# Substitutions in a nanobody designed against spider vigilin

The target is vigilin, an RNA-binding protein, from spiders of the Araneoidea; the sequence used here may represent a single domain.

Target sequence: MYMEEFSIDSSVHSRIIGSRGRNVVKIMDMFKVFIRFPRPSDPDPDLVVIQGAEDDVLDAKDHLLNLEEEYLRIKNLNKFLINLK

The site spans helical residues such as Val25, Met28 and Asp29, strand residues Phe34 and Arg36, and loops carrying Met1, Gly18 to Gly21, and Arg39. The binder is a 122-residue nanobody, numbered sequentially rather than by an antibody scheme.

Starting nanobody: QVQLVESGGGLVQAGGSLRLSCAASGSLSEFVNLGWYRQAPGKQRELVAVITSGGTTNYADSVEGRSTISSDNAKNTVYLQLSSLKPEDTAVYYCNAERWSGDSSDNVEEYWGQGTQVTVSS

Structure prediction before any mutation:
Amino acid sequence: MYMEEFSIDSSVHSRIIGSRGRNVVKIMDMFKVFIRFPRPSDPDPDLVVIQGAEDDVLDAKDHLLNLEEEYLRIKNLNKFLINLK
Amino acid sequence: QVQLVESGGGLVQAGGSLRLSCAASGSLSEFVNLGWYRQAPGKQRELVAVITSGGTTNYADSVEGRSTISSDNAKNTVYLQLSSLKPEDTAVYYCNAERWSGDSSDNVEEYWGQGTQVTVSS
């Protein structure tokens, strides 16, 4: 089992996880990986861990990084629009 | 509150097999991840096996090919079958279950059992 540890901005974790974990379970099943998000007691709130077959882990990591980029873009756009009003 | 109780540990000779059981006091159908971890003396707790609510399984390299995780939702029980046991498998094995009551890492409900000792003699 291959393992990757990498950073995902904690501000977007909830959108990746989804209501009652629905989104992250779909991602885990789609890519055949296990994903662990940090707990409140963990020292690094951004550190996400993915475990599985190497190709699956790299694909899932890429997917999560793309989601992070999109969700940060939406967050920044909403912040910009609020400031214009 | 959900309680997890492990059983099935013990002393076994190298090359032997064990089946660990984890009985839950409530329904397992709401849990997104069910897993087994182990901790040897002086070492950090490590993942052994995990199964998602969708049935996806993942195993640590140290046990891949000689372990099987499964769940029986009707009995609210998670199993870990270990075979070809080695002395380095000696550890306390913990059952773990996670469910999410919301969409945030702050909403993770994580439950751990008390652990069951597995000792593999040479």

Every structure and outcome here is computed, and none rests on a binding measurement. Each design is compared with the baseline, the best design up to that point.

## Design 1: asparagine in place of Gly54

This CDR2 substitution is computed to be unfavorable. Gly54 only grazes target Asp29, and with asparagine the complex has no reliable pose. The amide may be too bulky here, or the loop may prefer glycine's flexibility. Glycine stays.

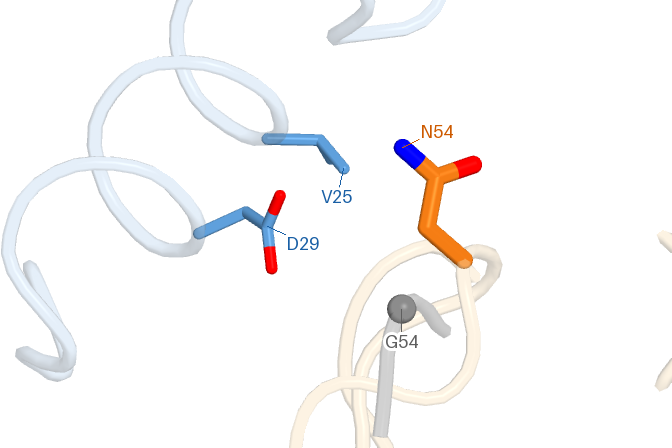
Asparagine (orange) in place of Gly54 (gray), with target Val25 and Asp29 (blue). Only one of the repeated predictions is pictured each time, with dashes for its possible hydrogen bonds; some don't hold up in repeat predictions, and the text doesn't count them.

## Design 2: serine in place of Gly54

Serine at the same position is computed to be neutral. It rests against target Asp29, but binder Thr52 loses its hydrogen bond to that residue, so gain and loss may cancel. Glycine is evidently not essential, though it remains in the baseline.

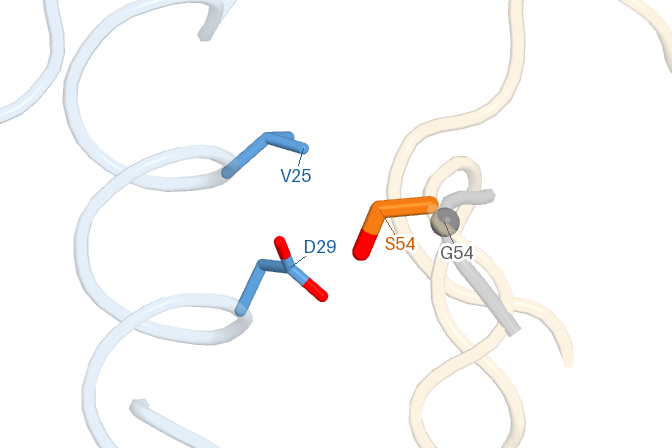
Serine in place of Gly54, with target Val25 and Asp29.

## Design 3: glutamine in place of Glu30

The computed outcome is essentially unchanged. Neither side chain at this CDR1 position keeps a lasting contact with the target, which probably explains why removing the charge matters little. Glu30 stays.

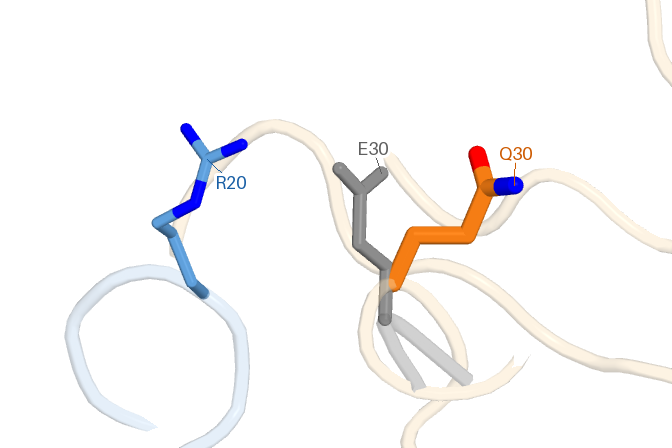
Glutamine in place of Glu30, with target Arg20.

## Design 4: tyrosine in place of Thr52

Tyrosine is computed to be strongly unfavorable. In CDR2, Thr52 lies against target Met28 and hydrogen-bonds to Asp29, a pairing that suits a short side chain with both a methyl and a hydroxyl. The tyrosine design finds no dependable pose, plausibly because the ring cannot fit against the helix. Threonine stays.

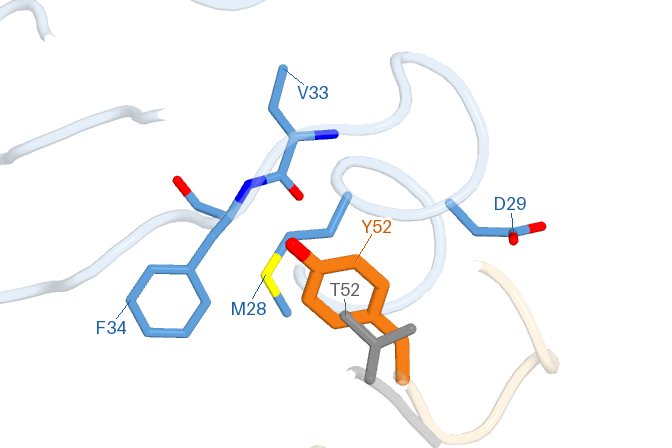
Tyrosine in place of Thr52, with target Met28, Asp29, Val33 and Phe34.

## Design 5: asparagine in place of Asp103

This CDR3 substitution makes no appreciable computed difference. Asp103 has no persistent partner in this baseline, and asparagine only brushes target Ser14 and Ser19. The charge appears to matter little at this stage, and aspartate stays.

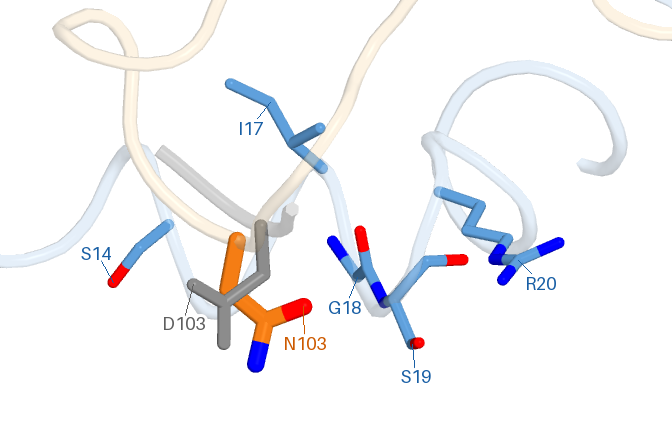
Asparagine in place of Asp103, with target Ser14 and Ile17 through Arg20.

## Design 6: isoleucine in place of Asn58

Isoleucine is computed to be favorable. Asn58, in CDR2, sits against target Met1 and Phe34, while isoleucine sits against Met1 and Val33. These neighbors are all nonpolar, so a branched hydrocarbon probably suits them better than an amide that needs hydrogen-bond partners. Ile58 enters the baseline.

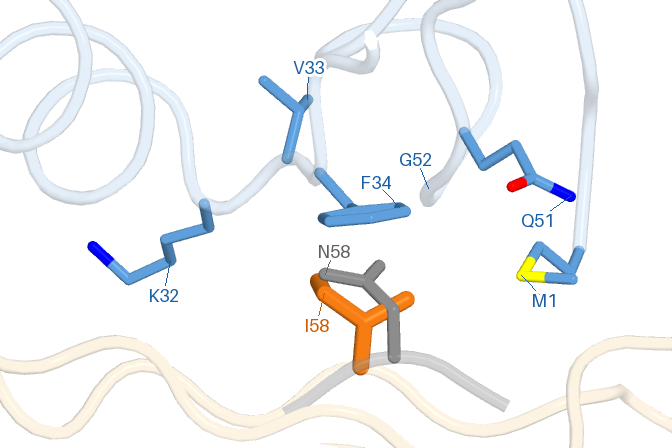
Isoleucine in place of Asn58, with target Met1, Lys32, Val33, Phe34, Gln51 and Gly52.

## Design 7: phenylalanine in place of Val50, tyrosine in place of Glu110

Together these are computed to be strongly unfavorable. Val50 in CDR2 contacts target Phe34, and Glu110 in CDR3 forms salt bridges with target Arg36 and Arg39. With both rings introduced, no trustworthy pose emerges. Crowding at Phe34 and loss of charge pairing are both plausible causes, but cannot be separated. Neither substitution is kept.

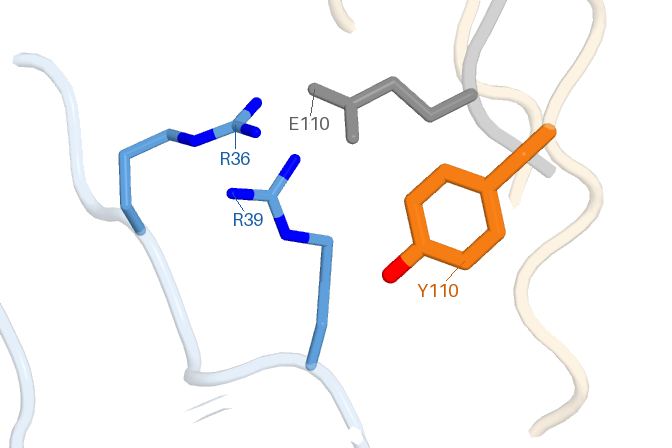
Tyrosine in place of Glu110, with target Arg36 and Arg39.

## Design 8: aspartate in place of Glu98

Shortening this CDR3 acid is computed to be favorable. Both versions form a salt bridge with target Arg39. Meanwhile binder Leu47 loses contact with target Met1, and binder Gly102 loses a backbone hydrogen bond to target Arg20. The contacts do not explain the gain, although a shorter side chain may cost less flexibility to hold in place. Asp98 is carried forward.

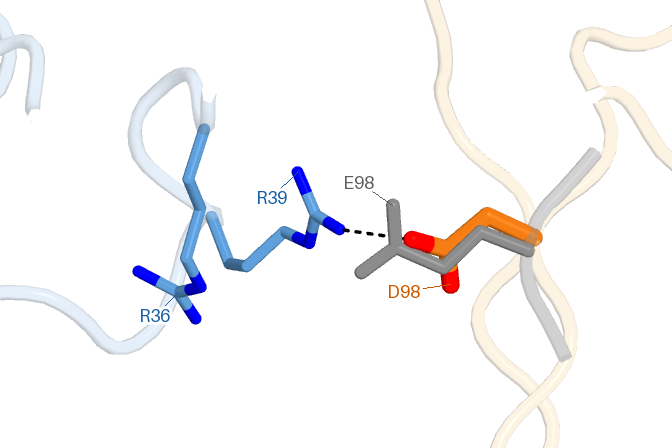
Aspartate in place of Glu98, with target Arg36 and Arg39.

## Design 9: phenylalanine in place of Ile58

The computed effect is strongly unfavorable. Ile58 now lies against target Val33 and Phe34. Phenylalanine keeps those contacts and reaches Lys32, but binder Thr56 loses its own contact with that lysine. The ring may displace its neighbor, suggesting that shape matters here as well as hydrophobicity. Isoleucine stays.

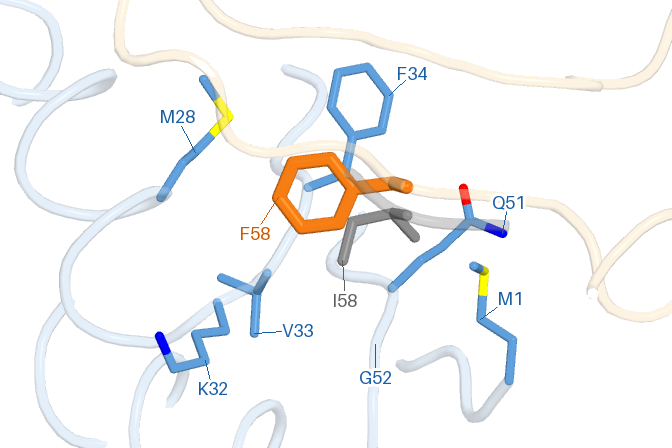
Phenylalanine in place of Ile58, with target Met1, Met28, Lys32, Val33, Phe34, Gln51 and Gly52.

## Design 10: asparagine in place of Ile58

Restoring the original residue is computed to be unfavorable. Firm contact with target Val33 and Phe34 gives way to glancing contact with them and their surroundings. Binder Gly102 regains its backbone hydrogen bond to target Arg20, apparently without compensating. This agrees with design 6, and Ile58 is retained.

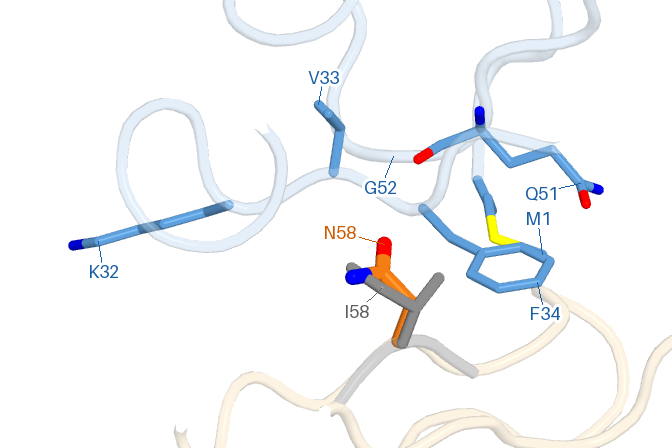
Asparagine in place of Ile58, with target Met1, Lys32, Val33, Phe34, Gln51 and Gly52.

## Design 11: lysine in place of Thr52

Lysine is computed to be strongly unfavorable. Although it could in principle pair with target Asp29, the design has no well-defined pose. As with tyrosine, the side chain is probably too large for the space threonine fills beside target Met28. Threonine stays.

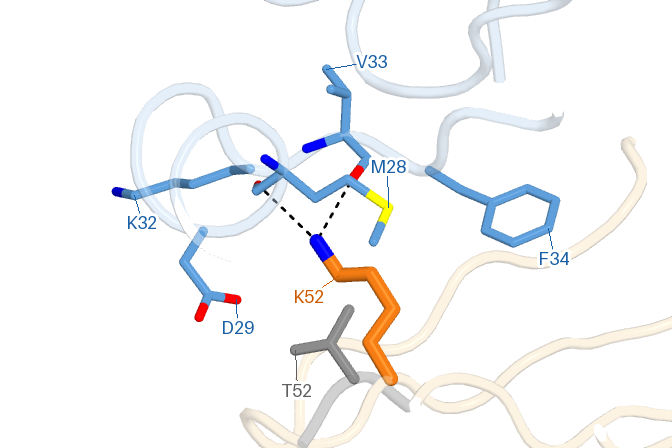
Lysine in place of Thr52, with target Met28, Asp29, Lys32, Val33 and Phe34.

## Design 12: methionine in place of Thr52

For methionine, the computed outcome is unfavorable. It keeps contact with target Met28 and extends to Val33 and Phe34, but gives up the hydrogen bond to Asp29. Elsewhere, binder Ile58, Gly102 and Asp103 gain contacts with target Met1, Arg20 and Gly18, respectively. A flexible, uncharged chain seems easier to accommodate than tyrosine or lysine, yet added contacts do not make up for threonine's fit. Thr52 remains.

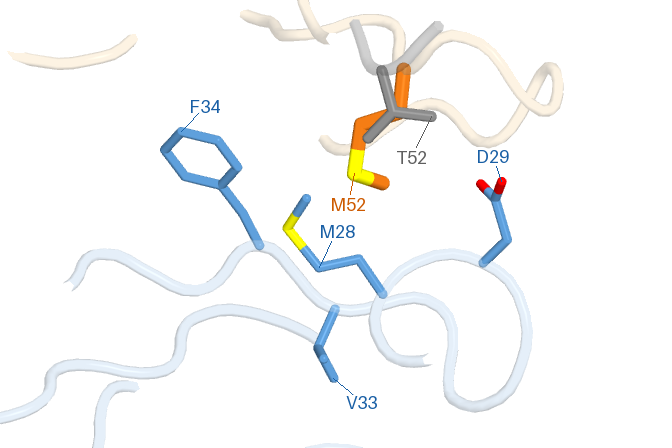
Methionine in place of Thr52, with target Met28, Asp29, Val33 and Phe34.

## Design 13: glutamine in place of Ser105

This substitution is computed to be neutral. Ser105 in CDR3 skims target Ser14, and glutamine skims Ser10 and Ile17 instead. Both appear peripheral, and serine stays.

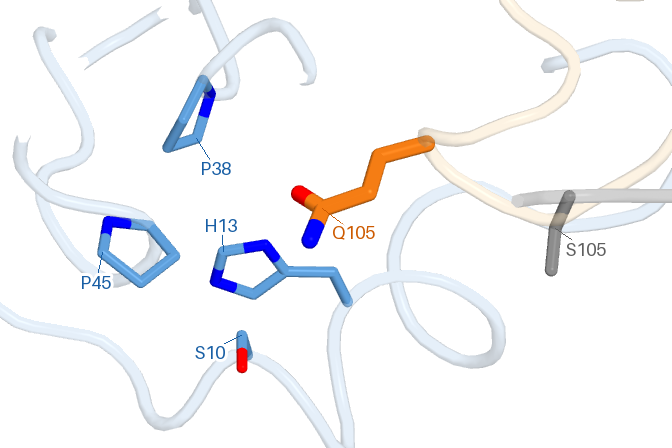
Glutamine in place of Ser105, with the old binder laid onto the new pose and target Ser10, His13, Pro38 and Pro45 drawn.

## Design 14: alanine in place of Trp100

Alanine is computed to be strongly favorable. Trp100 in CDR3 lies across target Ile17, Arg20 and Gly21, whereas Ala100 makes a backbone-to-backbone hydrogen bond with Gly21. Binder Gly102 gains a similar bond with target Gly18, while binder Asp106 and Asn107 meet target Pro40 and Ser14, respectively. Binder Glu110 loses its salt bridge with target Arg36.

The likely explanation is that the indole holds CDR3 away from a glycine-rich target loop with accessible backbone. Removing it would let the two main chains approach and pair. Ala100 joins the baseline.

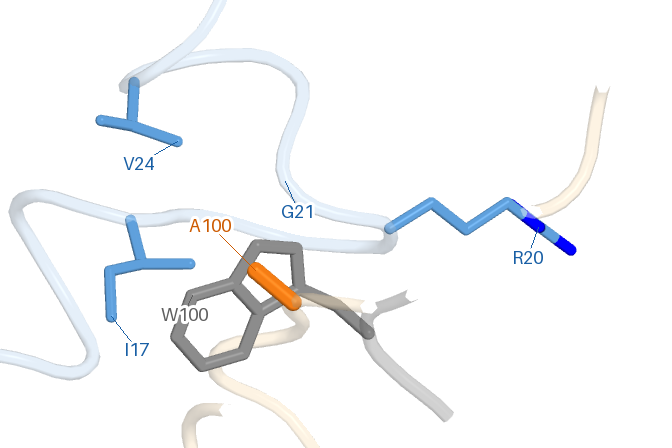
Alanine in place of Trp100, with target Ile17, Arg20, Gly21 and Val24.

## Design 15: threonine in place of Asn33, glutamine in place of Glu110

The pair is computed to be favorable. In CDR1, Thr33 keeps asparagine's contact with target Phe34 and adds Met28, nonpolar partners that suit its methyl group. Gln110 gives up the salt bridge with target Arg39 but lies against both Arg36 and Arg39.

Binder Tyr37 gains a hydrogen bond to target Arg36, and binder Leu47 and Ile58 gain contacts with target Gln51 and Lys32, respectively. Binder Asp98 loses its salt bridge with target Arg39, while binder Asp61 and Asp106 lose side-chain packing with target Met1 and Pro40. Neither substitution can be credited alone, and both are carried forward.

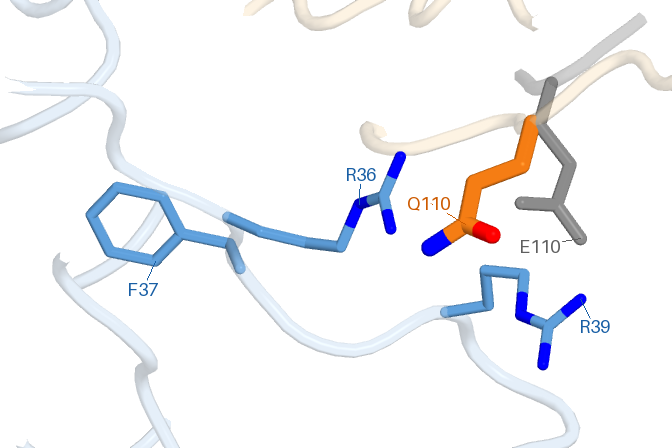
Glutamine in place of Glu110, with target Arg36, Phe37 and Arg39.

## Design 16: serine in place of Gly54

On the updated baseline, serine is again computed to be neutral. Glycine lightly touches target Val25 and Asp29, and serine hydrogen-bonds to Asp29. That bond may add little because binder Thr52 and Thr56 already serve this aspartate. Glycine stays.

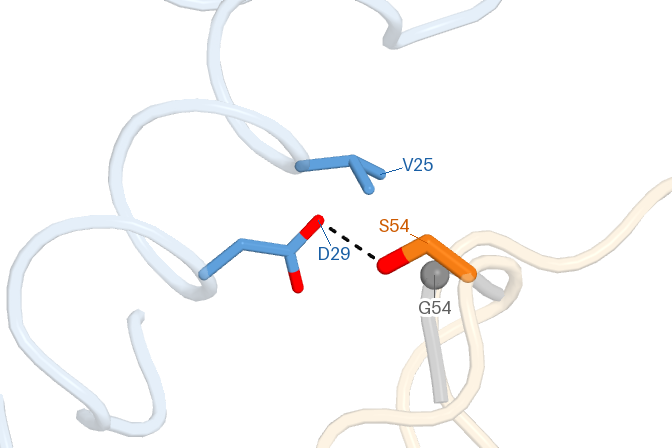
Serine in place of Gly54, with target Val25 and Asp29.

## Design 17: isoleucine in place of Asn96, leucine in place of Gly102

These CDR3 substitutions are computed to be unfavorable in combination. Asn96 hydrogen-bonds to target Arg36, while isoleucine finds no stable partner. Leu102 leans on target Arg20 but loses glycine's backbone bond with Gly18.

Binder Asp98 also loses its salt bridge with target Arg36, and binder Ala100 and Ser101 lose their hydrogen bonds to the target loop's backbone. New packing by binder Leu47, Asp61 and Ala100 seems a poor exchange for these directional interactions. The individual effects are unresolved, and neither substitution is kept.

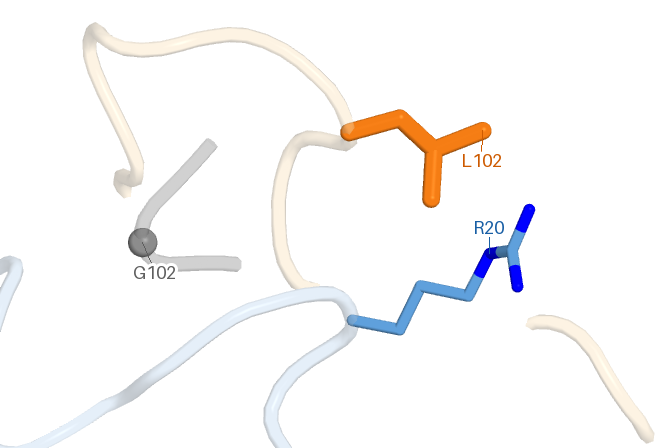
Leucine in place of Gly102, with the old binder laid onto the new pose and target Arg20 drawn.

## Design 18: aspartate in place of Asn107

The computed result is about level with the baseline. Asn107 in CDR3 has only faint contact with target His13, Ser14 and Ile17, and aspartate has no consistent contact. Binder Leu47 and Val108 lose contact with target Gln51 and Pro38, respectively, at no evident cost. Asparagine stays.

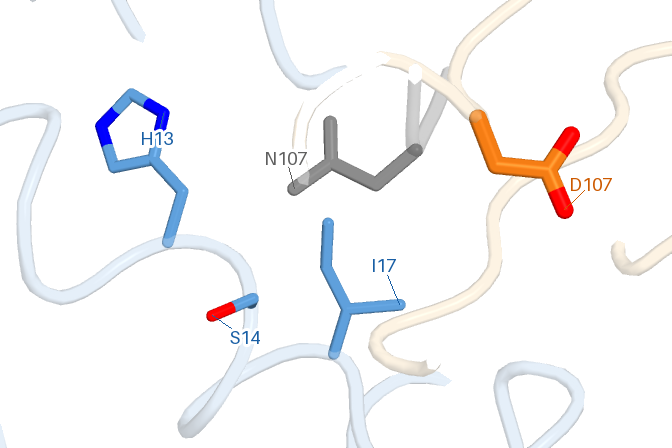
Aspartate in place of Asn107, with target His13, Ser14 and Ile17.

## The best design

Design 15 is the best overall, carrying Thr33, Ile58, Asp98, Ala100 and Gln110. It is computed to be far more favorable than the starting nanobody, and its interface is predicted with confidence.

Final nanobody: QVQLVESGGGLVQAGGSLRLSCAASGSLSEFVTLGWYRQAPGKQRELVAVITSGGTTIYADSVEGRSTISSDNAKNTVYLQLSSLKPEDTAVYYCNADRASGDSSDNVEQYWGQGTQVTVSS

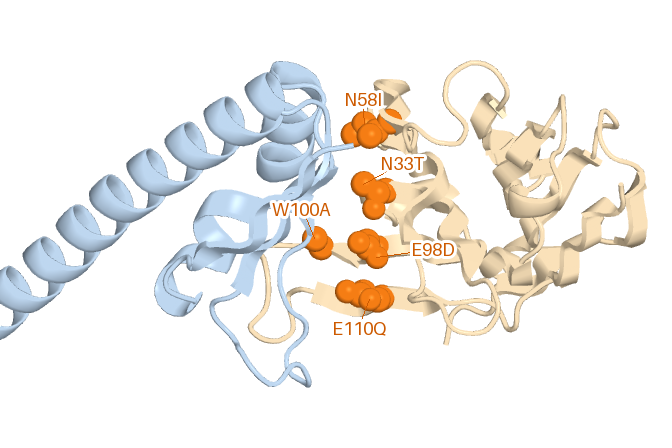
The final complex, with the target pale blue, the binder pale orange and the side chains that differ from the start as orange spheres.

## What this target wants from a binder

Around target Met28, Val33 and Phe34, the predictions favor compact, branched side chains: binder Thr33, Val50, Thr52 and Ile58. At position 58, isoleucine does better than either a polar amide or an aromatic ring. Target Asp29 takes hydrogen bonds from binder Thr52 and Thr56, and every larger residue tried at 52 is unfavorable. Position 54 accepts glycine or serine, but not asparagine.

Along target Gly18 to Gly21, the predictions favor small CDR3 residues that allow backbone hydrogen bonding, as with binder Ala100, Ser101 and Gly102. Bulk at position 100 is best avoided, since replacing tryptophan gives the largest computed gain.

At target Arg36, the favored design offers a short acid, binder Asp98, supported by hydrogen bonds from Tyr37 and Asn96. Binder Val108 and Gln110 cover target Arg39 without a salt bridge. The paired substitutions that add hydrophobic bulk at binder positions 50 and 110, or 96 and 102, are disfavored, while the polar swaps tried at 30, 103, 105 and 107 make little predicted difference.